# Antibody variants against a YokE-like PH domain-containing protein

Our target was a YokE-like PH domain-containing protein from Bacillaceae, or possibly one domain of it.

Target sequence (residues carry no prefix): MLYRHSYYCVTRSIHNGQQLYQEEECYLILSEDKITTDRNVFDLKHVFDMSYKDTVGLYGFLYLHTNKGVFSYNVKHAPDELIQIFHSLK

Starting antibody Fv (heavy chain H: and light chain L:, each numbered sequentially): VH: QVQLVQSGAEVKKPGASVKVSCKASGYTSGLQYLHWVRQAPGQGLEWMGRILIEEGTAKYAPRLQDRVTMTRDTSTSTVYMELSSLRSEDTAVYYCARGQILKPEHEYWGQGTTVTVSS VL: DVVMTQSPLSLPVTLGQPASISCKSSQSLVYPSGGYKLNWFQQRPGQSPRRLIYELSKRSSGVPDRFSGSGSGTDFTLKISRVEAEDVGVYYCMQRPDGISTFGQGTRLEIK

In silico complex, binder last:
Amino acid sequence: MLYRHSYYCVTRSIHNGQQLYQEEECYLILSEDKITTDRNVFDLKHVFDMSYKDTVGLYGFLYLHTNKGVFSYNVKHAPDELIQIFHSLK
Amino acid sequence: QVQLVQSGAEVKKPGASVKVSCKASGYTSGLQYLHWVRQAPGQGLEWMGRILIEEGTAKYAPRLQDRVTMTRDTSTSTVYMELSSLRSEDTAVYYCARGQILKPEHEYWGQGTTVTVSS
Amino acid sequence: DVVMTQSPLSLPVTLGQPASISCKSSQSLVYPSGGYKLNWFQQRPGQSPRRLIYELSKRSSGVPDRFSGSGSGTDFTLKISRVEAEDVGVYYCMQRPDGISTFGQGTRLEIK
């Protein structure tokens, strides 16, 4: 593991007929050969870029640009070090 | 202050191997590449490869990948480059260079190690 | 394979005048963010190389501001705004496609 960055999964539950939204802390883990998230394992050679969009809201967005499309992750902290390490590998 | 000190000059016969060391003083832990770059007499710079010190994993120039091995000894803060099946064209000065991934403005170079391959 | 081609190979300059060194890549290596992994190195006579510029235009620590890097696409330039005697040496560009570093052939800077 070279670096770990928190992202947030928003889960929906139904309680007494009403929707409740819950935030769960998840991790994006960068290694030399792969990126691992709670739902995916990406071969690093198939991840072409990593980018970030800051917002005025609760979350900014971390994007993985892959051969299977773009994957988006809600982040509370700018992933500058993660992106810097990712680019050092490519 | 970081300093990189390389091993001394070597004279080798064709077909032999050479192992050059690069020892760091003042290194701290963190993600760091150590690169090897060589320069034949009167020629330009040629990148040979790099090692990610913390993981011990290396990537090599395609022209050299069958003959070069890079290793590290974390207990002595030393990185090694071994080049096998030496040829006269391997005569060069061999440099090590260190860069910190998260502090890219800083880069440090060793003094160079002369390797002479002669029959 | 990426080839880095420098021009001129020899550059005589009058002290105090500007100098410009060109580097051309056989292919463009651009991050989607628009950044480049283009580096410039200096080797003074009898010394180890040192890096002057990383990431196209950022100066390494301790490098004077008379050195600047620029470029786009496949064409890159190192400029020295006012050449000093200590600037004598060979200058190399380098780019790192897929983690494999490739140097240009070098440009020798000399004082007339």
């Amino acid at each position: 593991m070279l670096y770990r960055h928190s992202y947030y999964c928003v889960t929906r539950s139904i309680h007494n007929g009403q929707q409740l939204y819950q935030e769960e802390e998840c991790y994006l883990i960068l290694s030399e050969d792969k990126i691992t998230t709670d739902r995916n394992v990406f071969d690093l050679k198939h991840v072409f870029d990593m980018s970030y969009k800051d917002t005025v809201g609760l979350y900014g967005f971390l994007y993985l640009h892959t051969n299977k499309g773009v994957f988006s992750y809600n982040v509370k902290h700018a992933p500058d070090e993660l992106i810097q390490i990712f680019h050092s590998l490519k | 202050q970081v300093q990189l000190v390389q091993s001394g000059a070597e004279v080798k016969k064709p077909g032999a191997s050479v192992k050059v060391s690069c020892k760091a003083s003042g290194y701290t832990s963190g993600l760091q590449y150590l690169h090897w770059v060589r320069q034949a007499p009167g020629q330009g710079l040629e990148w040979m490869g790099r090692i990610l010190i913390e993981e011990g994993t290396a990537k090599y120039a395609p022209r050299l990948q069958d003959r070069v091995t890079m290793t590290r000894d974390t207990s002595t803060s030393t990185v090694y480059m071994e080049l096998s099946s030496l040829r006269s064209e391997d005569t060069a000065v061999y440099y090590c260079a260190r860069g910190q991934i998260l502090k890219p403005e800083h880069e440090y170079w060793g003094q160079g190690t002369t390797v002479t391959v002669s029959s | 394979d990426v080839v880095m081609t420098q021009s001129p190979l020899s550059l005589p300059v009058t002290l105090g005048q500007p100098a410009s060194i060109s580097c051309k890549s056989s292919q463009s290596l651009v991050y989607p963010s628009g950044g480049y992994k283009l580096n410039w190195f200096q080797q003074r006579p009898g010394q180890s190389p040192r890096r002057l510029i990383y990431e196209l235009s950022k100066r390494s620590s301790g490098v004077p501001d008379r050195f600047s890097g620029s470029g786009s696409g496949t064409d890159f330039t190192l400029k020295i705004s006012r050449v000093e005697a200590e600037d004598v040496g060979v200058y190399y560009c380098m780019q790192r496609p897929d983690g494999i570093s490739t140097f240009g052939q070098g440009t020798r800077l000399e004082i007339k």

Nobody measured binding here, and every structure and outcome I describe came from a computer prediction.

## 1. Asparagine in place of H:Ile101

Let's begin in CDR-H3, where H:Ile101 lay against the target's helical Ile85 and Ser88 and made a backbone hydrogen bond to Gln84. Here's my read on asparagine: a large predicted loss in affinity. No reliable complex emerged, and I suspect a polar amide was a poor partner for nonpolar Ile85. The starting design remained the current lead.

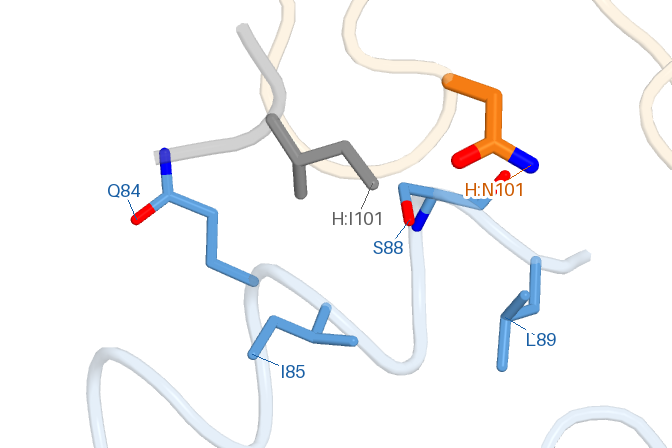
Asparagine in place of H:Ile101, with the old side chain gray, the new one orange, and target Gln84, Ile85, Ser88 and Leu89 blue. Each close-up shows one of several predicted models, with close polar atoms joined by dashes; the text goes by what most predictions agree on, which may be fewer bonds.

## 2. Glycine in place of L:Pro32

In CDR-L1, L:Pro32 rested against Asp49 on a target strand. Under glycine, the interface was predicted to become weaker, so proline stayed. The antibody could not be placed with confidence. Proline restrains a backbone while glycine frees it, so the loop may have lost a useful shape.

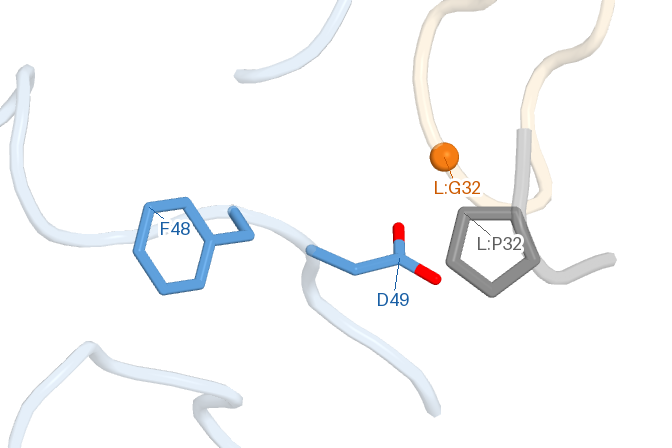
Glycine in place of L:Pro32, beside target Phe48 and Asp49.

## 3. Phenylalanine in place of H:Glu55, isoleucine in place of L:Leu38

H:Glu55, in CDR-H2, touched Leu2 and sat near the like charge of Glu32, while L:Leu38 in CDR-L1 had no consistent target contact. Bottom line on this pair: poorer predicted binding, and neither was kept. You might have expected relief from charge repulsion to help, but with two mutations and no trustworthy structure, I can't say which did the harm.

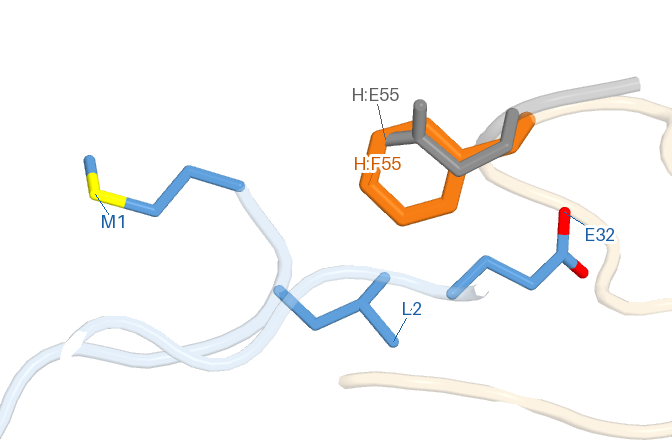
Phenylalanine in place of H:Glu55, beside target Met1, Leu2 and Glu32.

## 4. Phenylalanine in place of H:Leu102

Back in CDR-H3, H:Leu102 nestled against Glu81, Gln84 and Ile85 along the target helix. Phenylalanine likely disfavored complex formation, and heavily, so leucine stayed. The binding arrangement came out uncertain. Both side chains are hydrophobic, which suggests that the trouble lay in the ring's size or shape.

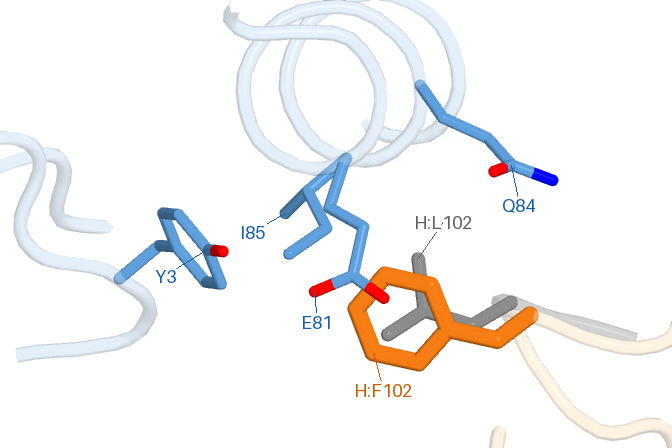
Phenylalanine in place of H:Leu102, beside target Tyr3, Glu81, Gln84 and Ile85.

## 5. Methionine in place of L:Tyr31

L:Tyr31, in CDR-L1, leaned on the target's His87. What methionine produced was weaker predicted binding, and it was dropped. There was no dependable structure to inspect, but a flexible chain may have been a poor substitute for a flat aromatic face beside histidine.

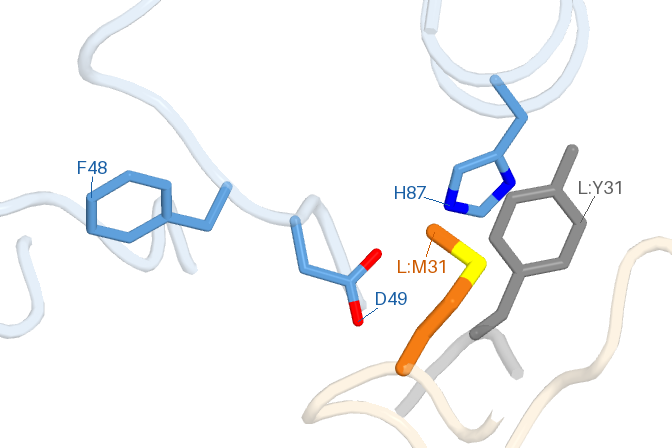
Methionine in place of L:Tyr31, beside target Phe48, Asp49 and His87.

## 6. Phenylalanine in place of H:Tyr33, histidine in place of L:Gly35

H:Tyr33, in CDR-H1, touched Ser88 and hydrogen-bonded to its backbone; L:Gly35, in CDR-L1, made no lasting contact. My read on these two: probably a gain in affinity, as modelled. This variant became the current lead.

H:Phe33 gave up the hydrogen bond but stayed against Ser88, L:His35 reached His87, and L:Tyr31 gained a hydrogen bond to the Lys90 backbone. The added light-chain contacts could explain the gain, although neither mutation was tested alone.

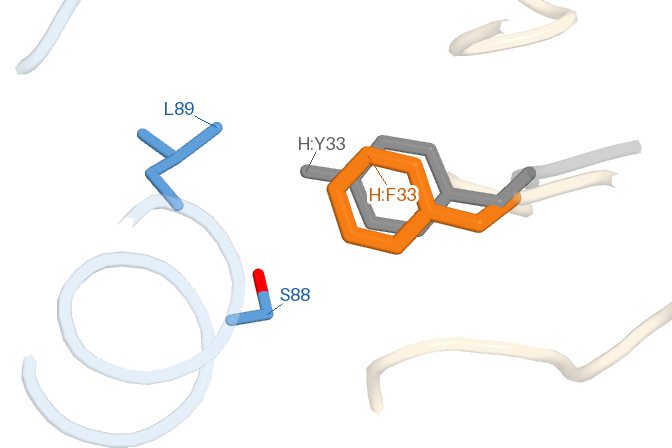
Phenylalanine in place of H:Tyr33, beside target Ser88 and Leu89.

## 7. Glycine in place of both H:Leu102 and L:Ser33

H:Leu102 covered Glu81, Gln84 and Ile85, while L:Ser33 in CDR-L1 hydrogen-bonded to Asp49 through both backbone and side chain. Under the two glycines, the interface was expected to become much weaker, and the current lead stood. No convincing complex formed in the prediction. Lost hydrophobic packing, a lost hydroxyl and looser loops could all have contributed.

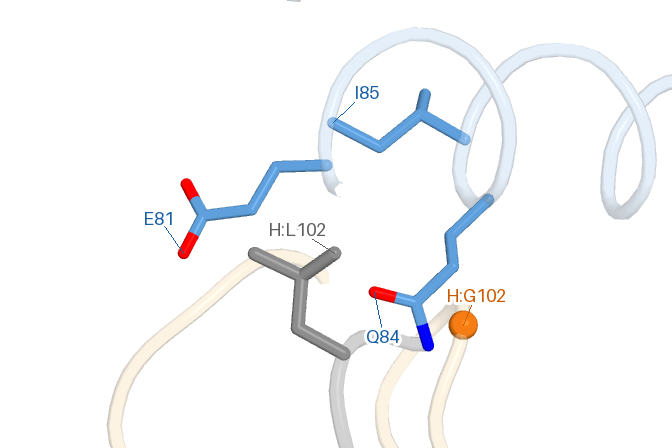
Glycine in place of H:Leu102, beside target Glu81, Gln84 and Ile85.

## 8. Isoleucine in place of L:Pro32, valine in place of L:His35

Both mutations fell in CDR-L1, where L:Pro32 met Asp49 and L:His35 met His87. The bottom line was poorer computed binding, so neither went forward.

L:Ile32 still touched Asp49, but L:Val35 had no stable contact, and L:Lys37 lost its hydrogen bond to the His87 backbone. H:Glu55 also no longer sat close to Glu32's charge. I'd infer a looser hold around His87, without assigning it to either mutation.

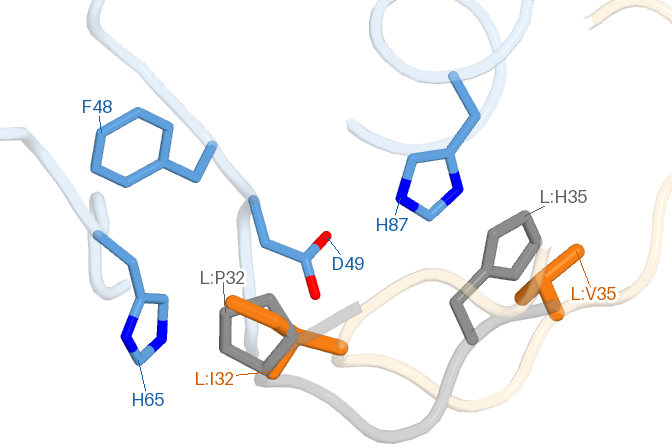
Isoleucine in place of L:Pro32 and valine in place of L:His35, beside target Phe48, Asp49, His65 and His87.

## 9. Tryptophan in place of L:Tyr31

By now, L:Tyr31 contacted Asp49 and His87 and hydrogen-bonded to the Lys90 backbone. Tryptophan was predicted to favor complex formation, and it joined the current lead.

L:Trp31 lacked that hydrogen bond but spread across Asp49, Phe86, His87 and Lys90, while H:Phe33 picked up Leu89. The larger ring system probably bridged the target's strand and helix more fully.

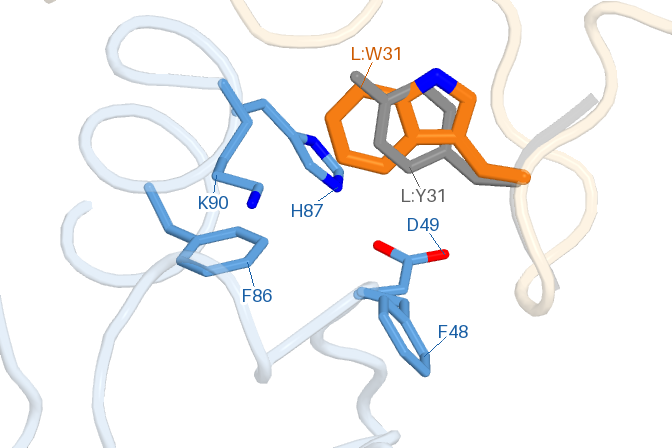
Tryptophan in place of L:Tyr31, beside target Phe48, Asp49, Phe86, His87 and Lys90.

## 10. Isoleucine in place of L:Ser33, tyrosine in place of L:Lys37

These CDR-L1 residues both supplied hydrogen bonds, L:Ser33 to Asp49 and L:Lys37 to the backbone of His87 and Lys90. What the pair produced was far weaker predicted binding, and both were discarded. The antibody's placement was unresolved. Isoleucine has no hydroxyl, and tyrosine cannot mimic lysine's charged amine, so either polar anchor may have failed.

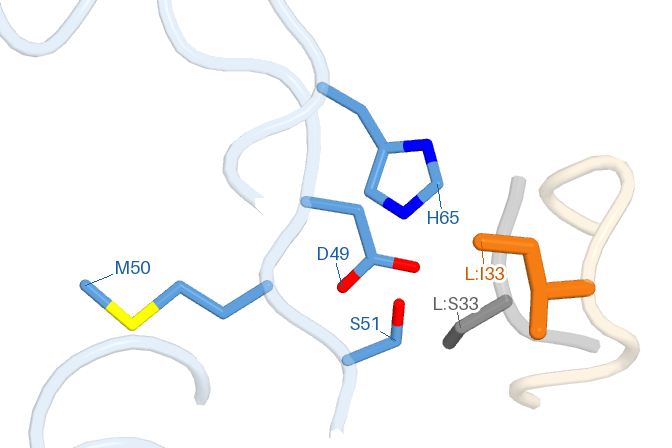
Isoleucine in place of L:Ser33, beside target Asp49, Met50, Ser51 and His65.

## 11. Serine in place of H:Thr57

Over in CDR-H2, H:Thr57 both touched Glu32 and hydrogen-bonded to it. Here's my read on serine: probably no real difference in predicted affinity. The current lead kept threonine.

Serine preserved the hydrogen bond without the packing, and L:Trp31 lost touch with Phe86. Threonine's extra methyl group apparently mattered little.

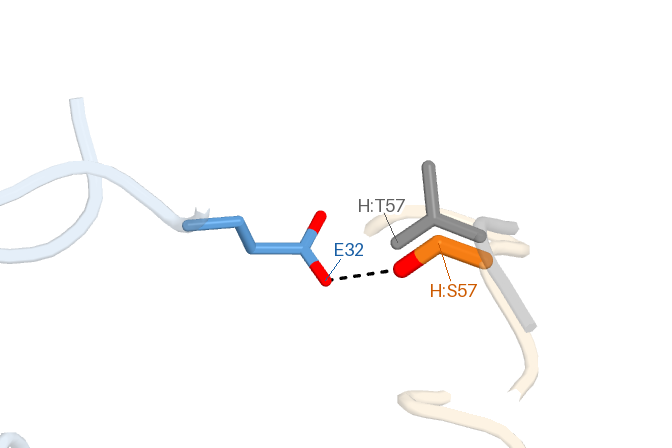
Serine in place of H:Thr57, beside target Glu32.

## 12. Glutamine in place of L:Pro32

In the current lead, L:Pro32 sat against Asp49 and His65. Under glutamine, the modelled interface became weaker, so proline stayed again.

Yet glutamine kept both contacts and added hydrogen bonds to His65 and, through its backbone, Asp49. Elsewhere, L:Lys37 settled against His87, while H:Phe33 lost Leu89 and L:Trp31 lost Phe86. These mixed contacts don't explain the result, but a need for proline's rigidity would fit glycine, isoleucine and glutamine alike.

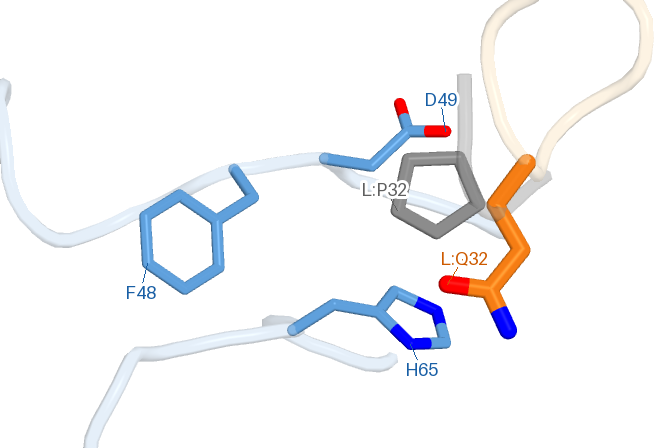
Glutamine in place of L:Pro32, beside target Phe48, Asp49 and His65.

## 13. Histidine in place of H:Leu102, asparagine in place of L:His35

H:Leu102 lay along Glu81, Gln84 and Ile85, with a backbone hydrogen bond to Gln84, and L:His35 touched His87. Bottom line on this variant: much poorer predicted binding, leaving the current lead unchanged. It gave no credible bound structure. A polar ring may have fitted leucine's site badly, though the asparagine could share the blame.

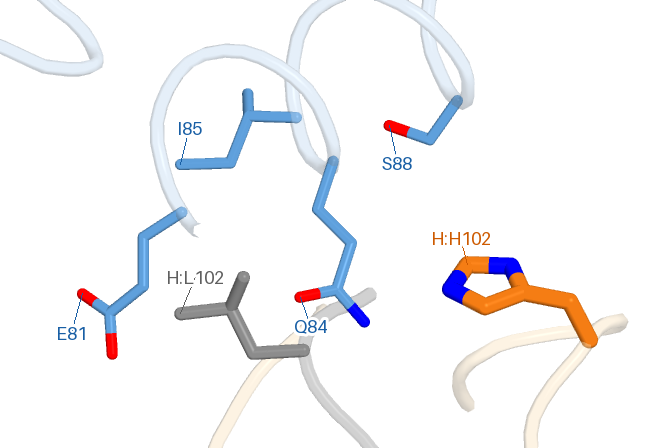
Histidine in place of H:Leu102, beside target Glu81, Gln84, Ile85 and Ser88.

## 14. Asparagine in place of L:Arg96

In CDR-L3, L:Arg96 hydrogen-bonded to the backbone of Ser88. Asparagine likely favored complex formation, according to the prediction, and this variant became the current lead.

L:Asn96 only grazed Lys90, while H:Phe33 lost Leu89 and L:Trp31 lost Phe86, so the contacts don't account for the gain. One possibility is that removing a bulky positive side chain made Lys90 easier to accommodate.

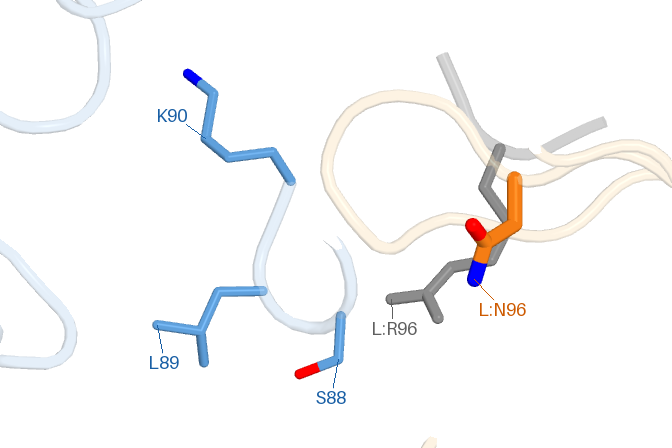
Asparagine in place of L:Arg96, beside target Ser88, Leu89 and Lys90.

## 15. Phenylalanine in place of H:Leu102, in a new background

This mutation came around again, with H:Leu102 still against Glu81, Gln84 and Ile85. What phenylalanine produced this time was weaker predicted binding, a smaller setback than before, and leucine was retained.

The ring reached the same residues, and L:Trp31 regained Phe86. However, the hydrogen bonds from the H:Ile101 backbone to Gln84 and from L:His35 to His87 disappeared. Making room for the ring may have shifted other parts of the interface.

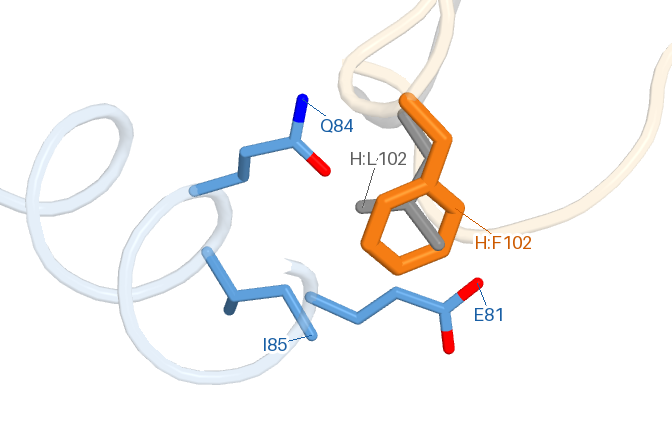
Phenylalanine in place of H:Leu102, beside target Glu81, Gln84 and Ile85.

## 16. Valine in place of H:Leu31, threonine in place of L:Trp31

H:Leu31, in CDR-H1, contacted nonpolar Leu2 and Ile85, while L:Trp31 spanned Asp49, His87 and Lys90. My read on this pair: a large expected loss in affinity. Neither was adopted.

Valine only brushed leucine's partners, and threonine held just Asp49, though with a hydrogen bond. H:Arg50 gained a salt bridge to Glu32, but H:Glu55 stopped packing there, and L:His35 lost its hydrogen bond to His87. Shrinking both side chains probably left too much surface uncovered.

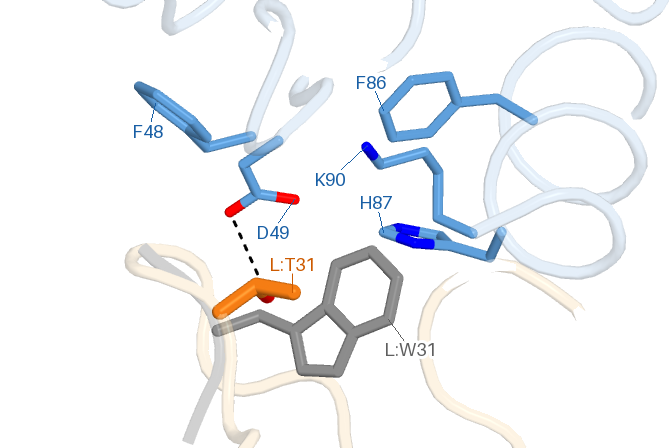
Threonine in place of L:Trp31, beside target Phe48, Asp49, Phe86, His87 and Lys90.

## 17. Histidine in place of H:Pro104

H:Pro104, in CDR-H3, made only glancing contact with Gln84. Under histidine, the interface was predicted to become far weaker, so proline remained.

Histidine found no steady partner, and H:Ile101 lost its backbone hydrogen bond to Gln84. I'd infer that this proline mattered by shaping the loop for its neighbors.

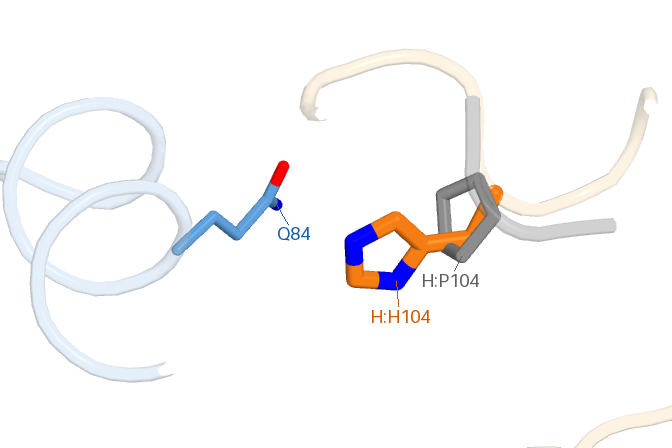
Histidine in place of H:Pro104, beside target Gln84.

## 18. Glutamate in place of L:Ser33

L:Ser33 still held Asp49 through backbone and side-chain hydrogen bonds. Bottom line on glutamate: much poorer computed binding, and serine stayed.

Glutamate made no persistent target contact. Across the interface, H:Leu52 and H:Glu55 parted from Glu32, which formed a salt bridge with H:Arg50. Losing serine's snug hydrogen bonds, with an acid now repelling Asp49, may have displaced the antibody.

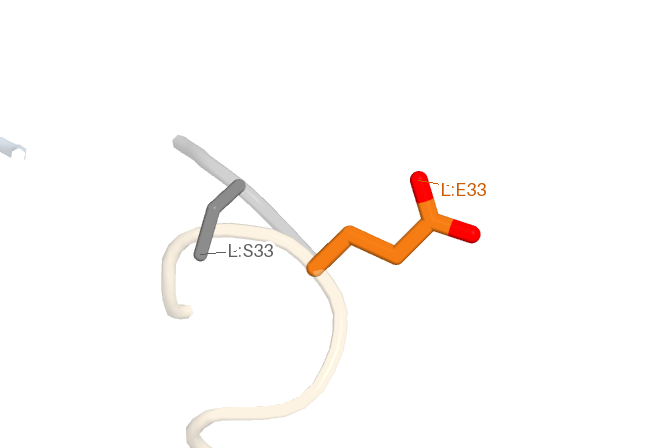
Glutamate in place of L:Ser33, with no target residue drawn.

## The overall lead and what the predictions favor

The best design was variant 14, predicted to bind far better than the start, with a confidently modelled interface. It carried phenylalanine in place of H:Tyr33, tryptophan in place of L:Tyr31, histidine in place of L:Gly35 and asparagine in place of L:Arg96.

Its sequence: VH: QVQLVQSGAEVKKPGASVKVSCKASGYTSGLQFLHWVRQAPGQGLEWMGRILIEEGTAKYAPRLQDRVTMTRDTSTSTVYMELSSLRSEDTAVYYCARGQILKPEHEYWGQGTTVTVSS VL: DVVMTQSPLSLPVTLGQPASISCKSSQSLVWPSGHYKLNWFQQRPGQSPRRLIYELSKRSSGVPDRFSGSGSGTDFTLKISRVEAEDVGVYYCMQNPDGISTFGQGTRLEIK

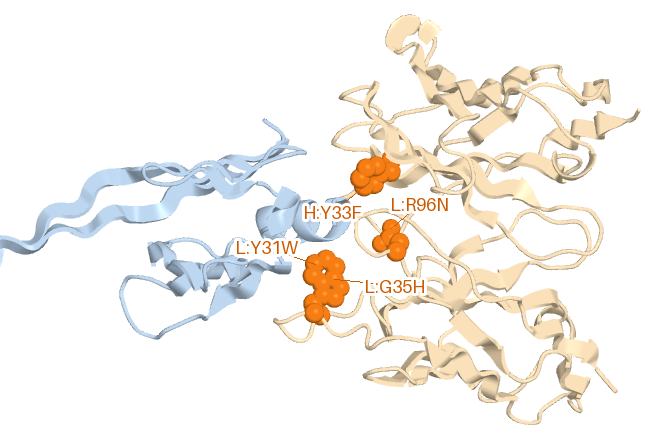
The whole final complex, with the target pale blue, the antibody pale orange, and side chains that differ from the start as orange spheres.

So what does this target want? Against its helix, the predictions favor branched aliphatic side chains at H:Ile101 and H:Leu102, apparently positioned by H:Pro104. Nearby, H:Leu31 covers Leu2 and Ile85, and H:Phe33 meets Ser88. For Glu32, either H:Thr57 or a serine there can supply the hydroxyl.

In the light chain, they favor a broad aromatic at L:Trp31, rigidity at L:Pro32, and a small hydrogen-bonding partner for Asp49 at L:Ser33. L:His35 and L:Lys37 engage the His87 region, although neither was changed alone. Near Lys90, which forms a salt bridge with L:Asp98, they prefer neutral L:Asn96 to arginine.

They argue against polar or aromatic replacements for the aliphatic CDR-H3 pair, against an acid facing Asp49, and against replacing either of those loop prolines, even when a substitute offers more hydrogen bonds.